The target is the heterokaryon incompatibility domain-containing protein from Schizophyllum commune.

Target sequence: MRLGIALYYIGADPAHWALVLTPSDWHAPRCSVYQIVRISGDRWRQHLSIVPLPNAPEFRGIIELIAADDLPGPESQPYPWDDSTDDESARLWEVCDRVIREHAKDANEPAKRKVIPGPHGWTCAAWVLDVLMDLEDIGIFDLPSEITWASIYSDVVAKGWILRDLYEDARPFPVLRLVSFCHGGANEVLI

Starting design, a 64-residue minibinder: MKMTLEELQELHLKQKAIKVAEAKKILKKNPSSEGRSAVYSVLYNFYINYYDTKKKIKKEEAKQ

The predicted pose of the binder on its target:
Amino acid sequence: MRLGIALYYIGADPAHWALVLTPSDWHAPRCSVYQIVRISGDRWRQHLSIVPLPNAPEFRGIIELIAADDLPGPESQPYPWDDSTDDESARLWEVCDRVIREHAKDANEPAKRKVIPGPHGWTCAAWVLDVLMDLEDIGIFDLPSEITWASIYSDVVAKGWILRDLYEDARPFPVLRLVSFCHGGANEVLI
Amino acid sequence: MKMTLEELQELHLKQKAIKVAEAKKILKKNPSSEGRSAVYSVLYNFYINYYDTKKKIKKEEAKQ
């Protein structure tokens, strides 16, 4: 299982952000892509698709947040996840999926908004960060105490510009890691 | 810096063209993990400095 941020550039900045869960790697044929899409003003709809990446011509790459080396459920079972209560990999995926879906339903409830990540107000990026805050709170990942959500926002923006610039030079697309204690790695292109 | 936001953006576009061309040249010569790390370091430092400078200028202009 891997969790990441997909970035899309539909013209000028800021980018559009979506959350992605994959059962294996970023080339899996069935990635769960979760986003909210502005209908008008401060009105949003949820959008879920199960597709390979790239999933749109505006897609520019992935910022990887979580990379578990856990296998999907048993190969002889319904793909990709077993609902066994003893399978920690299936539990992790199920928790992430549920948290993301619940936040998408609440996108039109301003009182539930937590993050104000920058000058653009509350957007799809703010929604992604609100989801990540809840995932951290329940222990899905752990950020160092010196890291702020404002610094996560600026880190994703800067990495997104790198993904955009290197898109044509990566095969099939660039992936950058968001550094944390849980991942233990440097920020690098994972091509 | 006493630079306006518009002046920063003009400077950024000129510097970006140079930095991205340099990064792609490094990556073409050395597509290994070492080459990718070098390219990342150049671009990340460039972009995060631009982001921080832009944010600082916006704050100063908003005080008026």

Nothing here has been measured in a lab: every structure and every outcome is a computed prediction.

## Variant 1: L43E

The starting design is the reference, the best design so far. Its L43, on helix 2, rests against the target's I162 and L166. Is L43E bad news for binding?

Yes, predicted binding suffers badly, and the variant has no reliable placement on the target. The likely cost is burying a charged glutamate against two hydrophobic side chains. L43 stays.

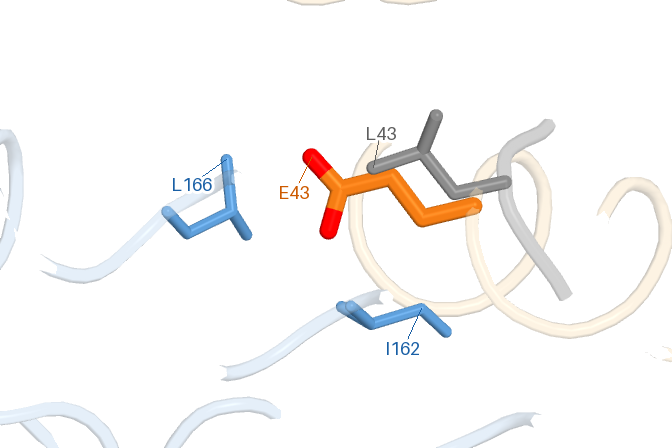
L43E laid onto the reference pose, with the old side chain gray, the new one orange and the target's I162 and L166 blue. Each close-up shows one of several predicted models, with close polar atoms joined by dashes; the text follows the consensus of the predictions, so the two can differ.

## Variant 2: K16E

On binder helix 1, K16 forms a salt bridge with the target's D165 but also lies near the positive R164. What would you expect from K16E?

Expect much weaker binding, with no convincing modelled complex. Glutamate might suit R164, but turning the attraction to D165 into repulsion probably matters more. The reference keeps K16.

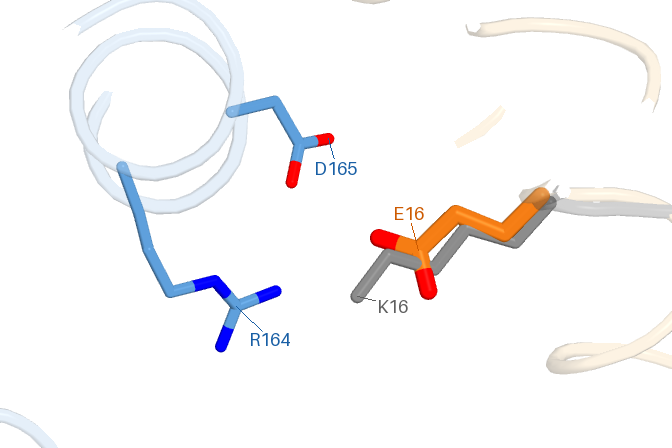
K16E laid onto the reference pose, beside the target's R164 and D165.

## Variant 3: Y51F

The binder's Y51, on helix 2, lies against the target's Y153, S154, V157 and W161. Is binding impaired by Y51F, which removes only the hydroxyl?

Yes, it is predicted to be impaired, so the mutation is dropped. Phenylalanine touches the same residues, and the contacts do not explain the loss.

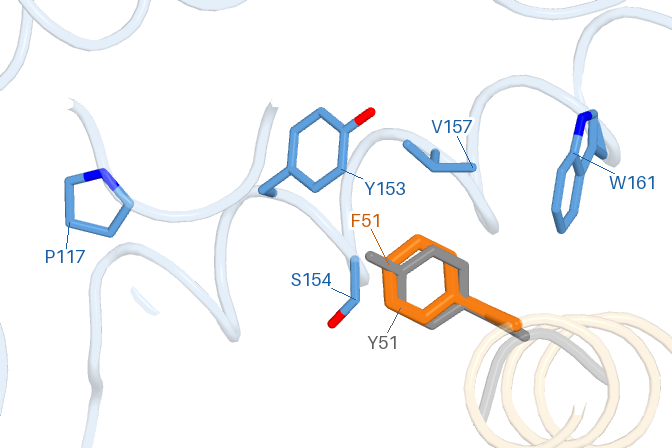
Y51F among the target's Y153, S154, V157 and W161.

## Variant 4: Y47M

Y47, on binder helix 2, fits against the target's A158, W161, I162 and D165, and hydrogen-bonds to that aspartate. Does Y47M damage binding?

It does: predicted binding falls steeply, and no dependable pose emerges. Methionine is hydrophobic but has neither the flat ring nor the hydroxyl, and either loss could matter. Y47 stays.

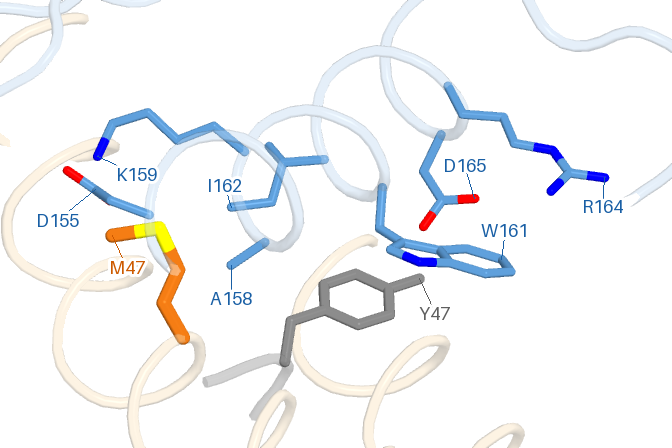
Y47M near the target's A158, W161, I162 and D165.

## Variant 5: Y47F

Y47F keeps the binder ring that meets the target's A158, W161 and I162, while removing the hydroxyl that bonds to D165. Is that bad news?

Yes, computed binding is far worse, and the binder's position becomes uncertain. Since only the hydroxyl differs, its hydrogen bond to D165 looks important. The reference is unchanged.

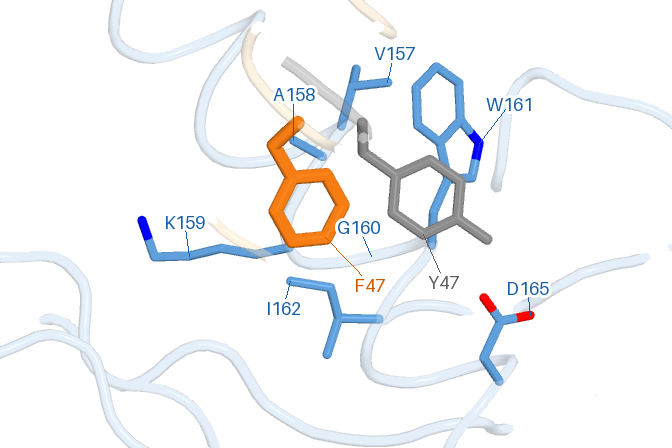
Y47F laid onto the reference pose, near the target's A158, W161, I162 and D165.

## Variant 6: Y47I

Y47I puts a branched aliphatic side chain where the binder's tyrosine spans the target's A158, W161, I162 and D165. What would you expect?

Expect far weaker binding, with no trustworthy arrangement of the two chains. Isoleucine cannot hydrogen-bond to D165 through its side chain, and hydrophobic bulk alone appears insufficient. The mutation is set aside.

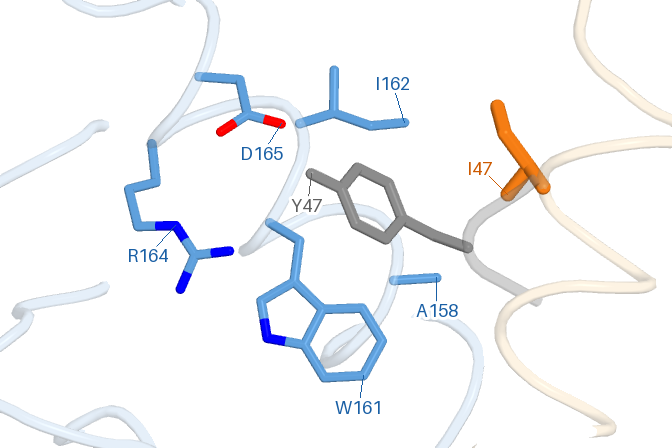
Y47I laid onto the reference pose, by the target's A158, W161, I162 and D165.

## Variant 7: Y51N

The binder's Y51 covers a largely hydrophobic target patch formed by Y153, S154, V157 and W161. Is binding impaired by Y51N?

Yes, severely in the prediction, which yields no clear bound pose. A short, polar asparagine is probably a poor cover for V157 and W161. The reference stands.

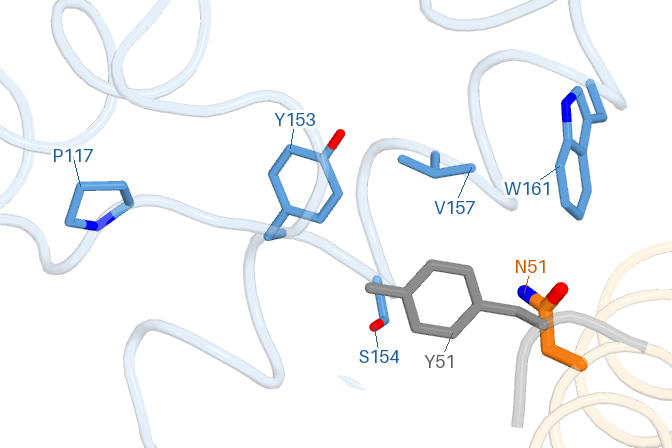
Y51N beside the target's Y153, S154, V157 and W161.

## Variant 8: Y47G

Y47G removes the binder side chain that contacts the target's A158, W161, I162 and D165. Does it damage binding?

It does: predicted binding is much poorer, and the complex cannot be modelled with confidence. Glycine offers neither the packing nor the hydrogen bond, and its flexibility may also loosen helix 2. Y47 is retained.

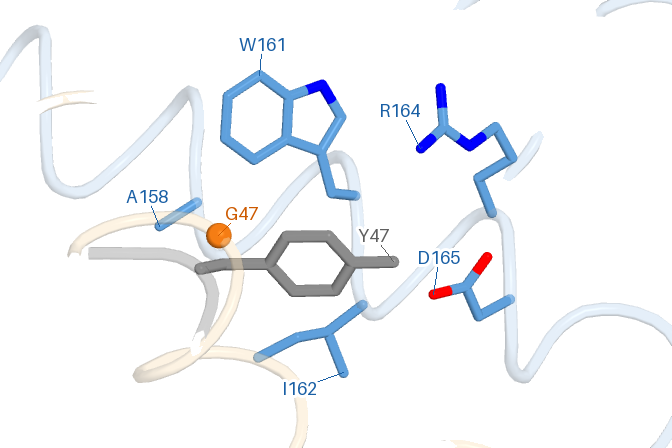
Y47G laid onto the reference pose, facing the target's A158, W161, I162 and D165.

## Variant 9: K28R

K28, on binder helix 1, makes no consistent contact with the target. Is K28R bad news for binding?

No, it is good news: predicted binding rises, and this variant becomes the reference. R28 keeps the positive charge and likewise has no steady target partner, so the contacts leave the gain unexplained.

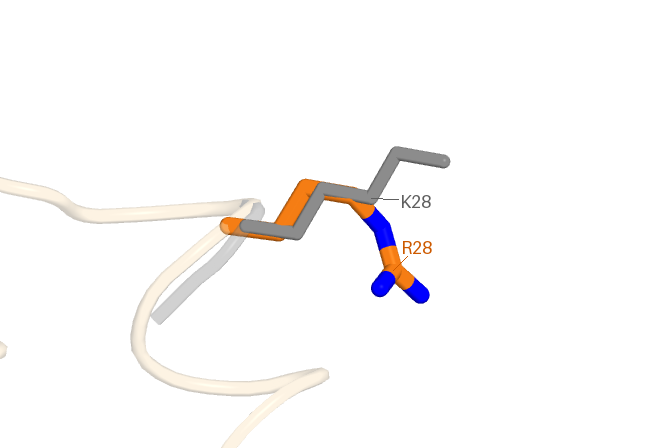
K28R, with no target residue close enough to be drawn.

## Variant 10: Y51L

With R28 in place, the binder's Y51 still meets the target's Y153, S154, V157 and W161. What would you expect from Y51L?

Expect stronger binding, and Y51L joins K28R in the reference. L51 loses Y153 but keeps S154, V157 and W161, while the binder's I48 gains contact with the target's A158. Since both phenylalanine and asparagine fare worse than tyrosine, neither hydrophobicity nor smaller size seems sufficient alone. Leucine combines them, which may let the helix settle more snugly.

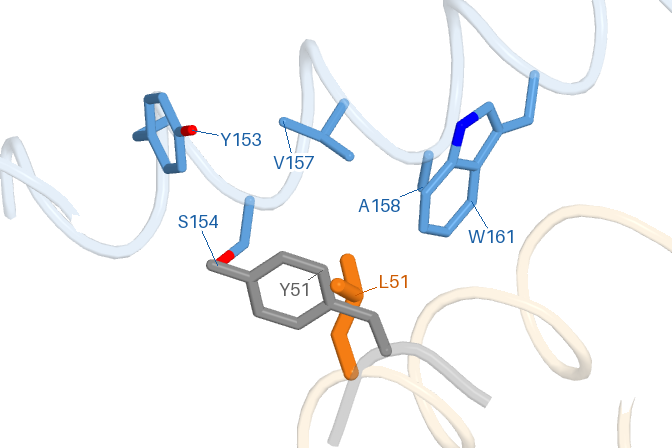
Y51L with the target's Y153, S154, V157, A158 and W161.

## Variant 11: Y44I

Y44, on binder helix 2, hydrogen-bonds to the target's D155 and lies along D155, A158, K159 and I162. Is binding impaired by Y44I?

Yes, predicted binding is greatly impaired, leaving no credible pose. Isoleucine lacks both the broad ring and the hydroxyl, and this variant cannot tell us which matters more. Y44 stays.

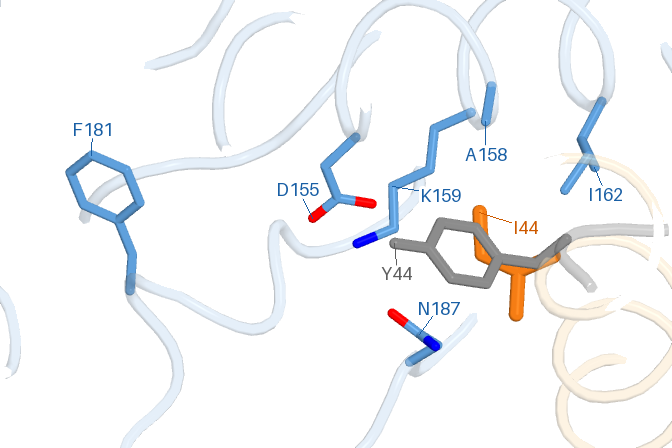
Y44I near the target's D155, A158, K159 and I162.

## Variant 12: R36V

In the current reference, R36 on helix 2 leans on the target's V189. Does R36V damage binding?

It does: computed binding weakens, and R36 is kept. Valine still touches V189, so the contacts give no clear reason. Arginine's reach, charge or greater preference for helices could contribute.

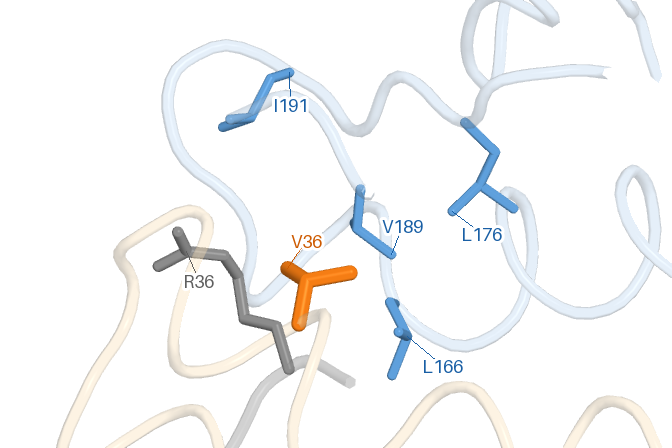
R36V with the target's L166, L176, V189 and I191.

## Variant 13: K24G

K24, on binder helix 1, lies against the target's D169 and forms a salt bridge with it. Is K24G bad news?

Yes, predicted binding suffers heavily, so K24 remains. G24 only grazes the target's L166 and D169, and the binder's R36 loses contact with V189. The missing salt bridge is a likely cause, perhaps compounded by glycine destabilizing the helix.

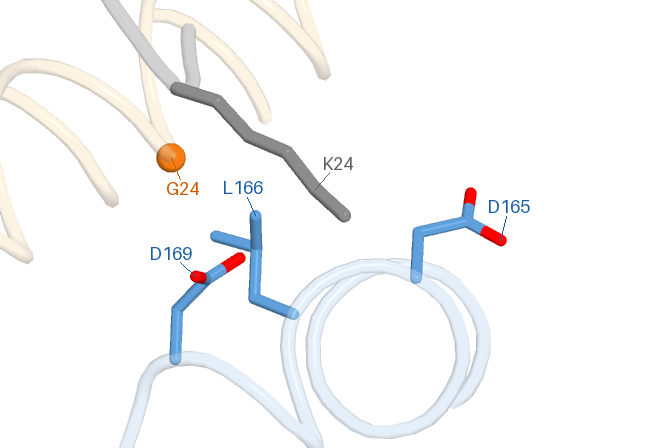
K24G beside the target's D165, L166 and D169.

## Variant 14: L43M

The binder's L43 sits against the target's I162 and L166. What would you expect from L43M, which substitutes a longer, unbranched side chain?

Expect stronger binding, and L43M is carried forward with K28R and Y51L. M43 itself contacts only I162, but the interface shifts around it. The binder's A23 now meets L166, its L27 meets D169, and its R36 hydrogen-bonds to the D169 backbone. In exchange, R36 leaves the target's V189, and the binder's Y40 leaves K159 and N187. Flexible methionine may let helix 1 approach the target while preserving the nonpolar character that glutamate lacks.

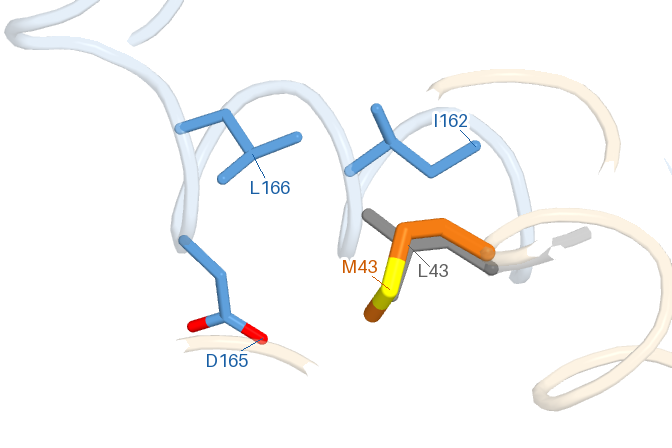
L43M next to the target's I162, D165 and L166.

## Variant 15: Y47F

In the updated reference, Y47 still contacts the target's A158, W161 and I162 and hydrogen-bonds to D165. Is binding impaired by Y47F in this setting?

Yes, predicted binding again drops sharply, with no well-defined pose. The gains elsewhere apparently cannot make up for the lost hydroxyl, and Y47 stays.

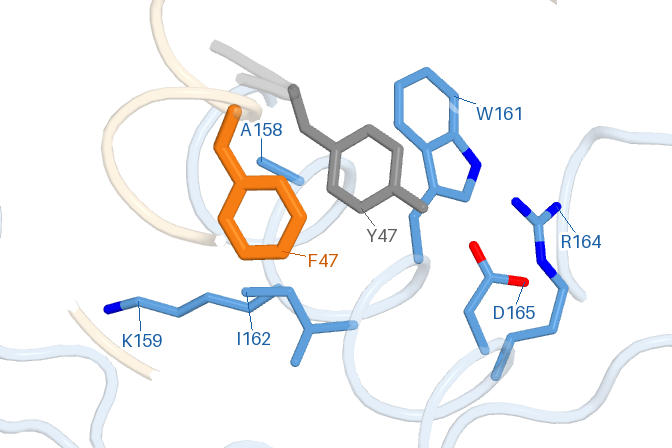
Y47F laid onto the updated reference pose, near the target's A158, W161, I162 and D165.

## What the predictions favor

The best design is variant 14, which carries K28R, L43M and Y51L. Its predicted binding is far better than that of the start, and its interface is modelled with confidence.

Its sequence: MKMTLEELQELHLKQKAIKVAEAKKILRKNPSSEGRSAVYSVMYNFYINYLDTKKKIKKEEAKQ

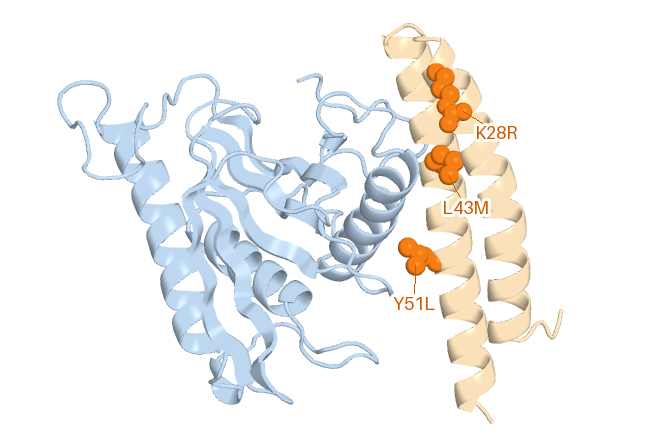
The whole final complex, with the target pale blue, the binder pale orange and the side chains changed by K28R, L43M and Y51L as orange spheres.

The predictions favor a binder that covers the hydrophobic face of the target's helical stretch from S154 to L166 and supplies partners for the nearby aspartates. Binder helix 2 carries most of this interface. Tyrosine at 47 is the clearest preference, with its ring against A158, W161 and I162 and its hydroxyl bonded to D165. Y44 pairs with D155 in a similar way. On either side, nonpolar side chains of suitable shape do best: methionine at 43 and leucine at 51. The binder's Y40, I48 and Y50 add packing, though no variant tests them.

Positive side chains are favored around this core. The binder's K24 pairs with the target's D169, while its R36 reaches the D169 backbone and forms a salt bridge with E188 in the best design. Lysine is preferred to glutamate at 16, although its starting salt bridge is absent from the final model. Arginine is preferred to lysine at 28, for no reason visible in the contacts.

The predictions argue against negative charge at binder positions 16 and 43, glycine at 24, valine at 36, isoleucine at 44, and asparagine or phenylalanine at 51. Most consistently, they disfavor replacing Y47, even with a residue as similar as phenylalanine.